The binder in this case covers a patch of strands and neighbouring loops on a thioesterase domain-containing protein from Penicillium. The surface mixes leucines, prolines and a tryptophan with charged side chains and exposed backbone. The binder is a nanobody, numbered sequentially along its chain. All structures and binding outcomes here come from computation, not experiment.

Target sequence: MMNSLLQGYRPTFKPHPLGREAESLLLLSPAQQMCYYNGKLFGGYIALLMDRIIADCCKPAVTAYLNTSYLQSVPPTAPILLRAWPDRVEGRKIFLKGSLQIPGKASQDWIEAVKTEALFIGPKDPE

Starting nanobody: DVQLQASGGGSVQAGGSLRLSCVASQNISDFLWMGWYRQVPGSQRERVALIIGDFTQYAGSVEGRFTISRDNAKNSIYLQMNNLKPEDSAVYYCRANLDGDYWGQGTQVTVSS

The predicted pose of the binder on its target:
């Protein structure tokens, strides 16, 4: 079930001073092109994608919150560039940022359609 | 270490055609996406065409006239430019994204009236 929702999800990683950055480019299959409103990718599915790319920066940490801002609608047929990176770390609290970008048509190369600020909680140290 | 080599620029009269080539130093199937960009002096580089696997997208000013394509066996992408106009004159660059952005050296296209 989850594997079909993440078809084509294939993250790559770069070193970051606080761990690693993650990036994945997606072209959604017709089965993944979920729309609640015509022409707009379902916001709940977008949140699933954001949680996954952010988790890949810091696993095995677990999600405490995802504050997702939907800045522009995402056409279900658009290529989606997911990016995530750590912002700060305070003990087991890992604060991360995420971005969903789509190709721009006017003046910009890639535009940010969705952004997320997240808190993930890392595993306890040995006790 | 990714290297991109762009070629195929030149001078043509308006209405003419050119085909640009960009050869990569490694398998282009490994890149997340590739594209063609152009720049006139004093302006920002603008994206002309984007290719991701079989998905393509074009700037509105070139749609219907330009075609991006790829040949994985030759580690190359191409830009077929038809019905060229003087406003298409620019330096054309290829770009590839993998673990960062990689840019080819530009190739000049000059379209005379």
């Amino acid at each position: 079930m989850m594997n079909s929702l993440l078809q084509g999800y294939r993250p790559t990683f770069k070193p970051h001073p606080l761990g690693r950055e993650a990036e994945s480019l997606l072209l959604l299959s017709p089965a993944q092109q979920m729309c609640y409103y015509n022409g707009k990718l379902f916001g709940g599915y977008i949140a699933l994608l954001m949680d996954r790319i952010i988790a890949d920066c810091c696993k095995p940490a677990v999600t405490a919150y995802l504050n997702t801002s939907y800045l522009q609608s995402v056409p279900p047929t658009a290529p989606i560039l997911l990016r995530a990176w750590p912002d700060r770390v305070e003990g087991r609290k890992i604060f991360l940022k995420g971005s969903l970008q789509i190709p721009g048509k006017a003046s910009q190369d890639w535009i940010e359609a969705v952004k997320t600020e997240a808190l993930f909680i890392g595993p306890k140290d040995p006790e | 270490d990714v290297q991109l080599q762009a070629s195929g620029g030149g001078s043509v009269q308006a209405g003419g055609s050119l085909r640009l080539s960009c050869v990569a130093s490694q398998n282009i199937s490994d890149f997340l996406w590739m594209g063609w960009y152009r720049q006139v002096p004093g302006s920002q580089r603008e994206r002309v065409a984007l290719i991701i696997g079989d998905f393509t997208q074009y700037a509105g000013s070139v749609e219907g006239r330009f075609t991006i394509s790829r040949d994985n066996a030759k580690n190359s992408i191409y830009l077929q430019m038809n019905n060229l106009k003087p406003e298409d004159s620019a330096v054309y660059y290829c770009r590839a994204n993998l673990d960062g952005d990689y840019w080819g050296q530009g190739t000049q296209v000059t379209v005379s009236s």

At the start, the binder's W33 in CDR1 rests against target L25 and W110. Its CDR2 residues L50, I52, F55 and Q57 together cover target L25, L27, P79 and P103. Framework R47 and CDR3 R95 form salt bridges with target D109, which also accepts a hydrogen bond from framework Y37. Every edit is made in the binder, and each variant is compared with the parent, the best design up to that point.

## Variant 1: I52S, L98M

I52S with L98M probably impairs binding. In the parent, I52 lies against target L25, L27 and P79, while L98 in CDR3 has no stable contact. The variant has no reliable pose. A small polar serine would cover that nonpolar patch poorly, though the two effects cannot be separated.

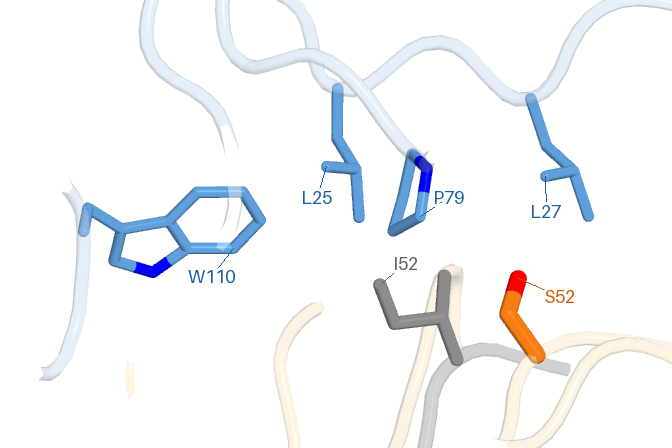
I52S near target L25, L27, P79 and W110, with the old side chain gray, the new one orange and target residues blue. Dashes in these pictures mark polar contacts in a single prediction; some don't hold up in repeat predictions, and the text doesn't count them.

## Variant 2: R95E, L98I, D99N

The binder bearing R95E, L98I and D99N is predicted to underperform the parent. Of these CDR3 residues, R95 pairs with target D109, D99 grazes target K14, and L98 has no lasting contact. The variant cannot be placed with confidence, plausibly because glutamate turns attraction to D109 into repulsion.

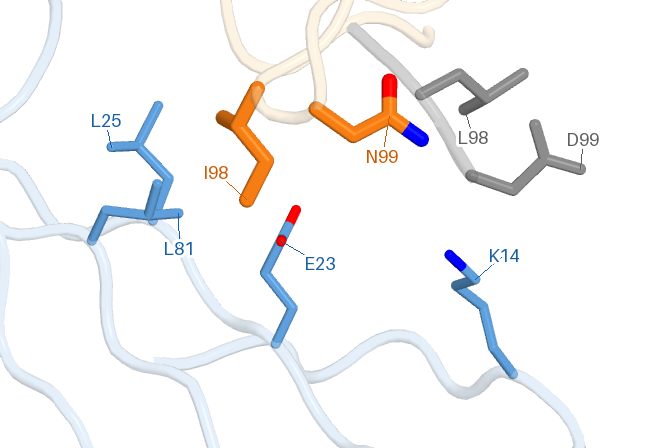
L98I and D99N, laid onto the parent's pose, near target K14, E23, L25 and L81.

## Variant 3: F55W

With F55W, predicted affinity stays about level. Tryptophan keeps phenylalanine's contacts with target L27 and P79 and also reaches target P103. The larger ring fits but brings no clear benefit, so F55 stays.

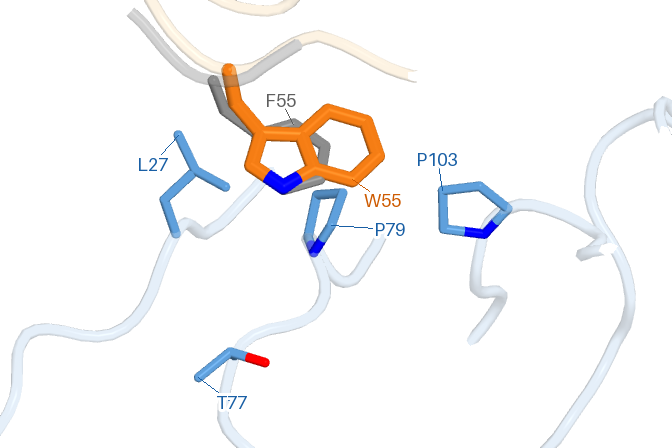
F55W beside target L27, T77, P79 and P103.

## Variant 4: L32K, N97Q

L32K with N97Q is predicted to enhance affinity. L32 in CDR1 only brushes target E23 and L25, whereas lysine forms a salt bridge with E23 and a hydrogen bond to target T12. Position 97 in CDR3 skims E23 before and after. The new polar contacts suggest that lysine contributes, although it is not tested alone. Both edits pass into the new parent.

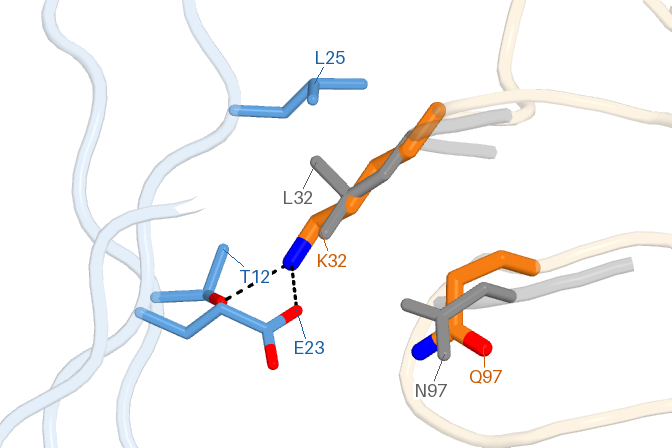
L32K and N97Q near target T12, E23 and L25.

## Variant 5: L50Y, I52M

L50Y with I52M probably impairs binding severely. The parent's L50 sits on target P103, and its I52 on target L25, L27 and P79. No dependable pose emerges for the variant. A bulky ring and an unbranched, flexible chain may spoil the fit of CDR2.

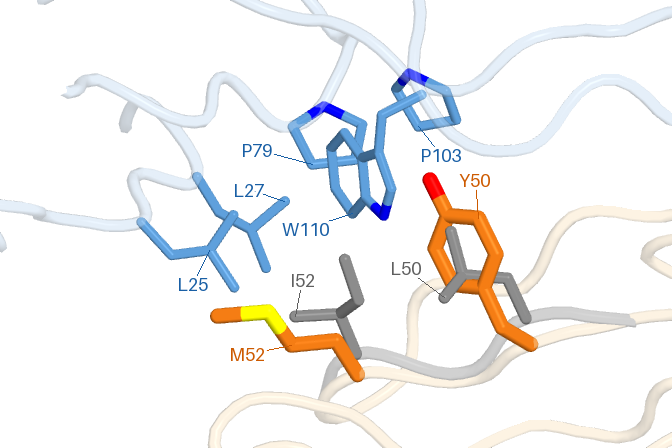
I52M and L50Y, laid onto the parent's pose, near target L25, L27, P79, P103 and W110.

## Variant 6: L50F, F55S, Y58R

The binder bearing L50F, F55S and Y58R falls far below the parent in predicted binding, and its placement is uncertain. These CDR2 edits enlarge the residue on target P103, remove the ring on target L27 and P79, and put a positive charge where tyrosine grazes target K105. Any of them could contribute.

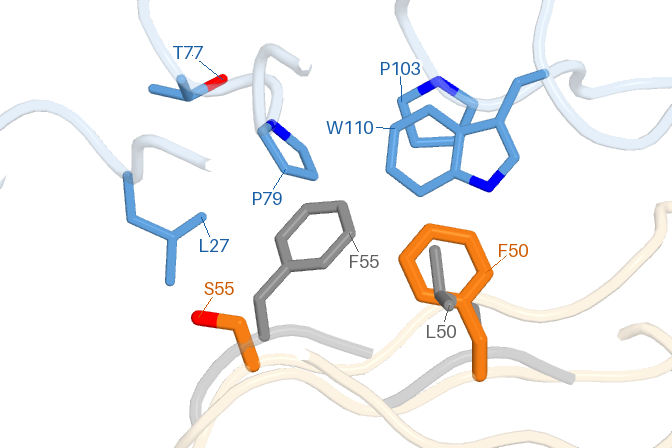
L50F and F55S, laid onto the parent's pose, near target L27, T77, P79, P103 and W110.

## Variant 7: L50R, L98W, D99I

With L50R, L98W and D99I, predicted affinity rises. Where leucine lay on target P103, arginine reaches along D109 and donates hydrogen bonds to the backbone of target G104 and D109. Its long, positive side chain suits a loop offering carbonyl oxygens and an acid. Positions 98 and 99 have no persistent contact before or after.

The pose also shifts. Binder R47 gains backbone hydrogen bonds to target A106 and Q108, and binder W33 meets target D109. Meanwhile binder Y37 leaves D109, and binder K32 loses its bond to target T12. All three edits are carried forward.

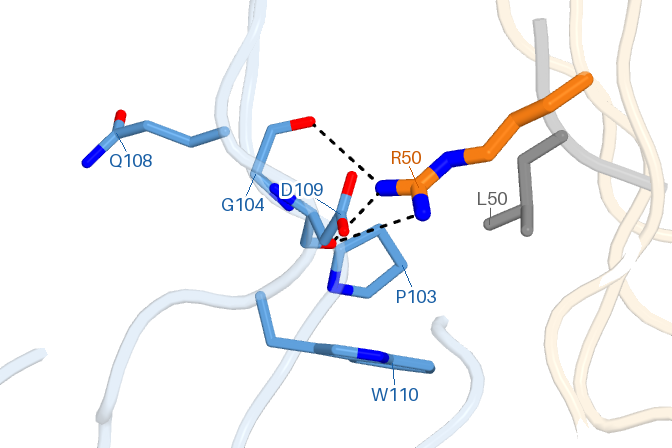
L50R near target P103, G104, Q108, D109 and W110.

## Variant 8: K32V, R95N

K32V with R95N is predicted to reduce affinity sharply, and no credible pose is found. In the parent, K32 pairs with target E23 and R95 with target D109. Neither neutral replacement can form a salt bridge, which may leave both acids poorly matched.

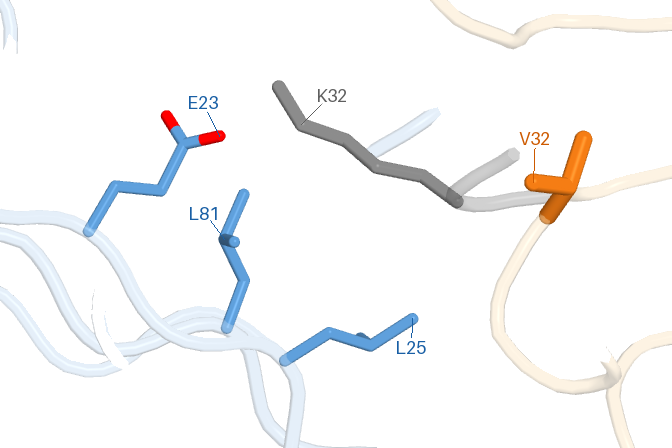
K32V near target E23, L25 and L81.

## Variant 9: F55L

F55L probably weakens binding. In the current parent, F55 lies on target P79 and P103, and leucine touches the same residues, so the contacts alone do not explain the drop. A flat aromatic face may fit proline rings better than a branched aliphatic chain.

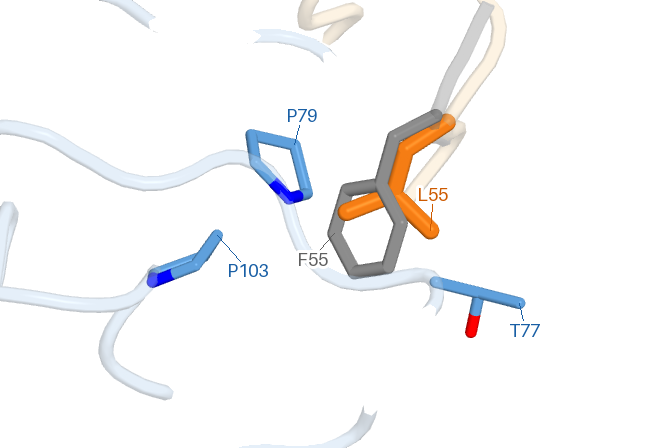
F55L beside target T77, P79 and P103.

## Variant 10: I52A, Q57E

The binder bearing I52A and Q57E is expected to bind far less well than the parent, and lacks a reliable pose. I52 now fills space against target L25, P79 and P103, and Q57 hydrogen-bonds to the backbone of target G104. Alanine offers much less nonpolar surface, while glutamate loses the amide donor and brings negative charge toward a loop that is already acidic at D109.

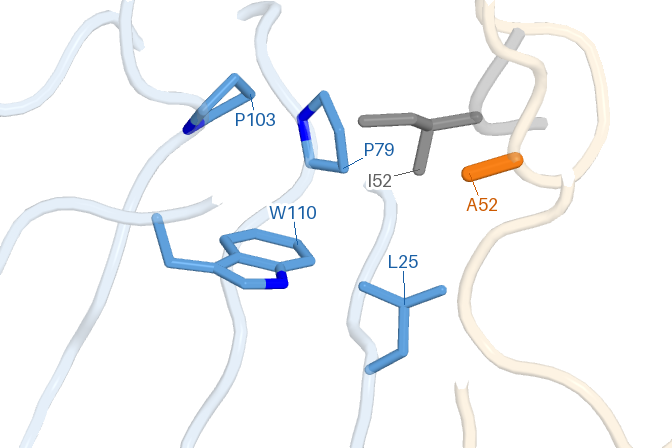
I52A near target L25, P79, P103 and W110.

## Variant 11: R50L, I52M, Q57L

With R50L, I52M and Q57L, predicted affinity drops steeply, and the binder finds no settled position. Leucine side chains cannot make the hydrogen bonds of R50 to target G104 and D109, or of Q57 to G104. Methionine also reshapes the residue facing target L25, P79 and P103. The individual costs are unresolved.

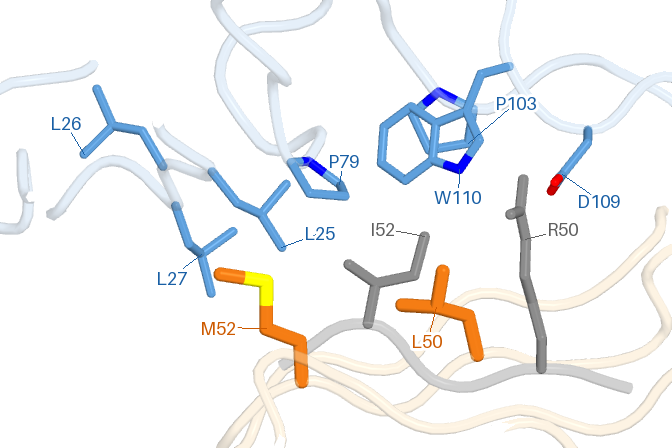
I52M and R50L near target L25, L26, L27, P79, P103, D109 and W110.

## Variant 12: F55Q

F55Q is predicted to reduce affinity. Glutamine stays against target P79 and adds a hydrogen bond to the backbone of target T77, but gives up target P103. That bond apparently does not repay the loss of the aromatic ring.

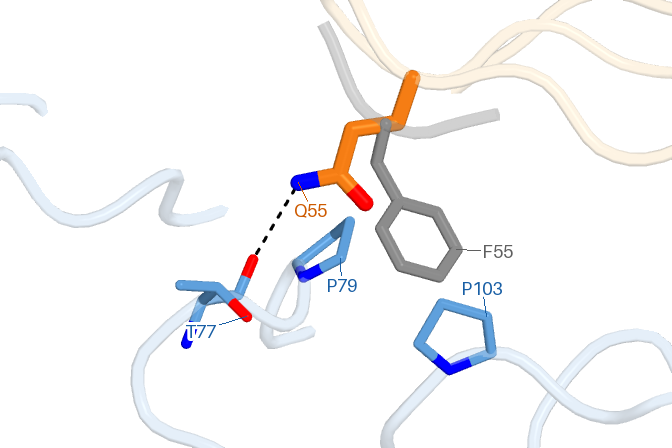
F55Q beside target T77, P79 and P103.

## Variant 13: R50L

R50L probably impairs binding greatly. Leucine returns to target P103, and arginine's bonds to the backbone of target G104 and D109 disappear. The pose shifts: binder R47 lets go of target A106 and Q108, and binder W33 moves from target D109 to L25. Binder K32 and Y37 regain their hydrogen bonds to target T12 and D109, respectively, without making up the loss. This single edit isolates R50 as important to the parent, apparently through both its own bonds and the pose it supports.

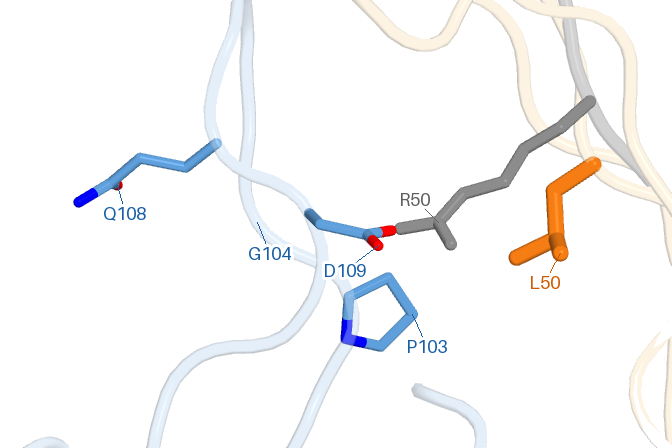
R50L near target P103, G104, Q108 and D109.

## Variant 14: R50S, I52S

The binder bearing R50S and I52S trails the parent by a wide margin in predicted binding, with no convincing pose. Serine is probably too short to reach target G104 and D109 from position 50, and too small and polar to cover target L25, P79 and P103 from position 52.

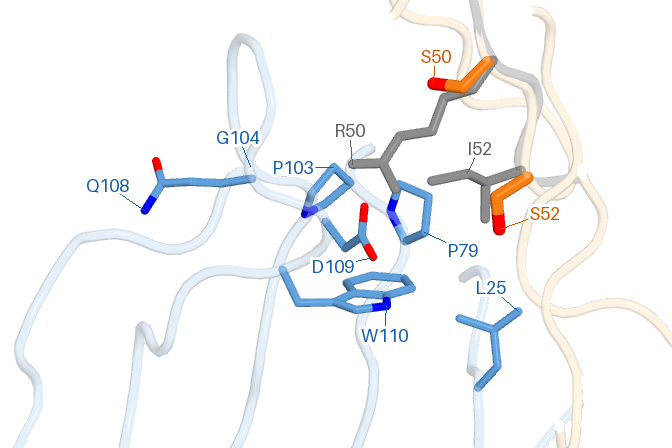
I52S and R50S, laid onto the parent's pose, near target L25, P79, P103, G104, Q108, D109 and W110.

## Variant 15: Q97Y

With Q97Y, predicted affinity goes up. The parent's glutamine hydrogen-bonds to target W110, whereas tyrosine both lies against target E23 and hydrogen-bonds to it. A ring tipped with a hydroxyl can match glutamate's carbon stem as well as its carboxylate.

Binder K32 also recovers its bond to target T12 and settles against E23 and L25. These gains seem to outweigh the lost contacts of binder W33 with target D109, binder R50 with target G104, and binder I52 with target P103. This variant becomes the parent.

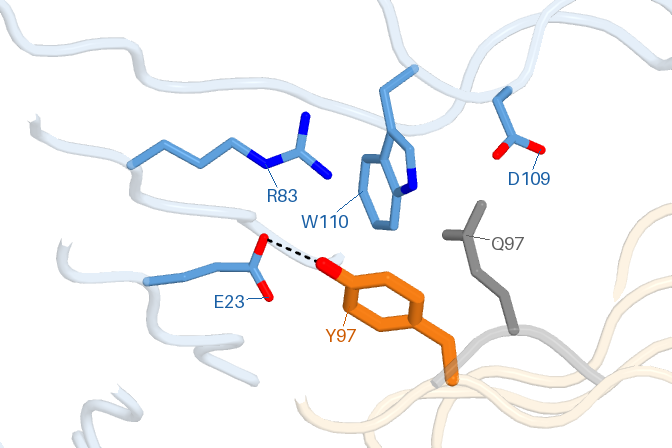
Q97Y near target E23, R83, D109 and W110.

## Variant 16: G53R, Y97G

G53R with Y97G is predicted to lower affinity greatly. In CDR2, arginine lies against target L25 and L27, where glycine only brushed L27. In CDR3, glycine abandons tyrosine's hold on target E23. Binder I52 regains target P103, but binder W33 and I99 lose target L81 and T12, respectively. Removing tyrosine is a plausible cause, though a charge beside leucines may also cost.

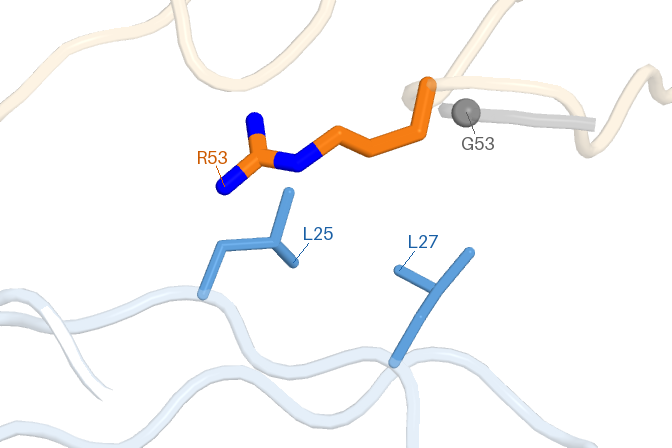
G53R beside target L25 and L27.

## Variant 17: F55Y

F55Y probably makes little difference to binding. Tyrosine covers target P79 and P103 as phenylalanine does, and its hydroxyl adds no evident bond. The result fits a preference for an aromatic ring here, and F55 is retained.

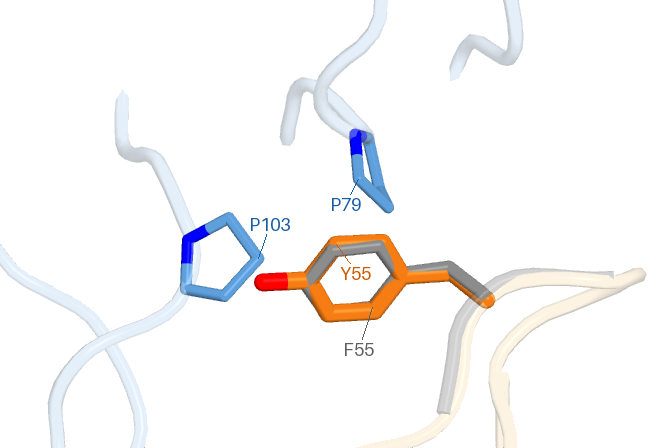
F55Y beside target P79 and P103.

## Variant 18: I52W, Q57N, A59F

The binder bearing I52W, Q57N and A59F is predicted to do much worse than the parent, and its pose is unresolved. Tryptophan may be too large for isoleucine's place among target L25, P79 and W110. Asparagine may be too short to keep glutamine's bond to target G104. A59, also in CDR2, has no regular contact, so its edit is hard to interpret.

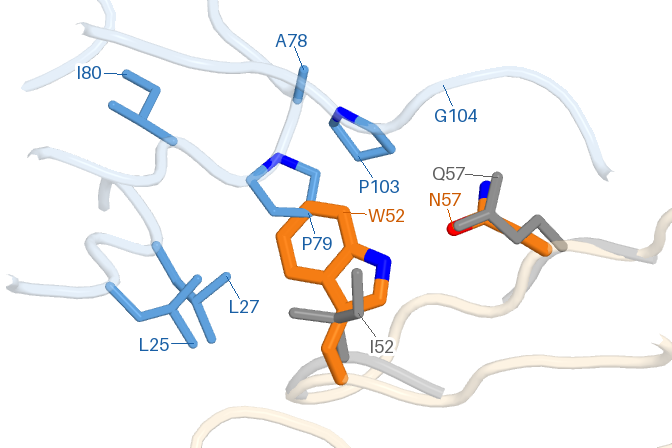
I52W and Q57N, laid onto the parent's pose, near target L25, L27, A78, P79, I80, P103 and G104.

## Variant 19: K32I, I99T

With K32I and I99T, predicted affinity falls sharply. Isoleucine at 32 keeps target L25 but loses lysine's salt bridge to E23 and hydrogen bond to T12. The parent's I99 rests on target T12 and K14, whereas the smaller threonine only grazes K14.

Binder I52 gains target P103, but binder W33 leaves target L81, binder R50 loses its salt bridge to target D109, and binder Y97 no longer lies against target E23. The loosening seems to spread beyond the edited sites.

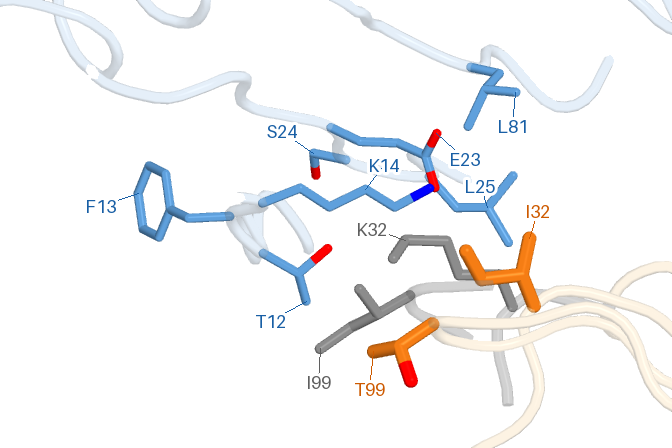
K32I and I99T near target T12, F13, K14, E23, S24, L25 and L81.

## What the target favors

The best design overall is variant 15, which differs from the start by L32K, L50R, N97Y, L98W and D99I. It is predicted to bind far better than the starting nanobody, with a confidently modelled interface.

Final sequence: DVQLQASGGGSVQAGGSLRLSCVASQNISDFKWMGWYRQVPGSQRERVARIIGDFTQYAGSVEGRFTISRDNAKNSIYLQMNNLKPEDSAVYYCRAYWIGDYWGQGTQVTVSS

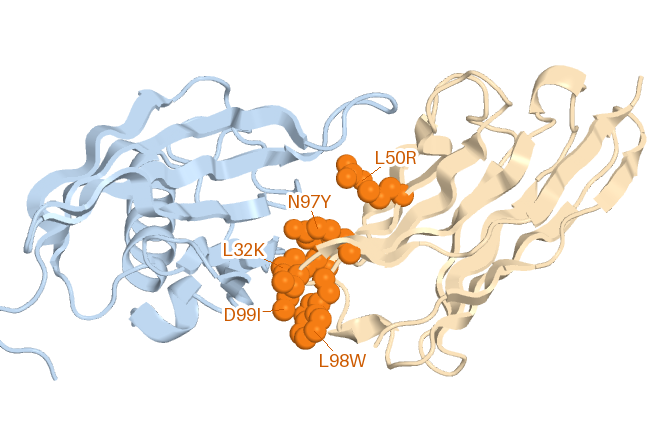
The final complex, with the target pale blue, the binder pale orange and side chains that differ from the start as orange spheres.

The predictions favor positive, hydrogen-bonding side chains around the target's acids. Binder R47, R50 and R95 converge on target D109, while R47, R50 and Q57 bond to the backbone of the loop from target G104 to D109. Binder K32 and Y97 engage target E23. Single edits support arginine at 50 and tyrosine at 97, whereas the evidence for K32, Q57 and R95 comes from combined edits, and R47 is untested.

Over the nonpolar surface, the predictions favor closely fitting hydrophobic residues. Binder W33 covers target L81 and W110, and binder I52 lies against target L25, P79 and W110. Every variant replacing I52 loses its pose, although each carries other edits. Binder position 55 does best with an aromatic ring at the target's prolines, with phenylalanine, tyrosine and tryptophan performing similarly. Binder W98 rests on target T12, and I99 on T12 and K14, but their separate contributions are unknown.

The changes to avoid, on these predictions, are removing or reversing the positive charges facing target E23 and D109, stripping hydrogen-bond donors from beside the target loop, disturbing the fit at binder position 52, and trading the ring at 55 for an aliphatic or nonaromatic polar side chain.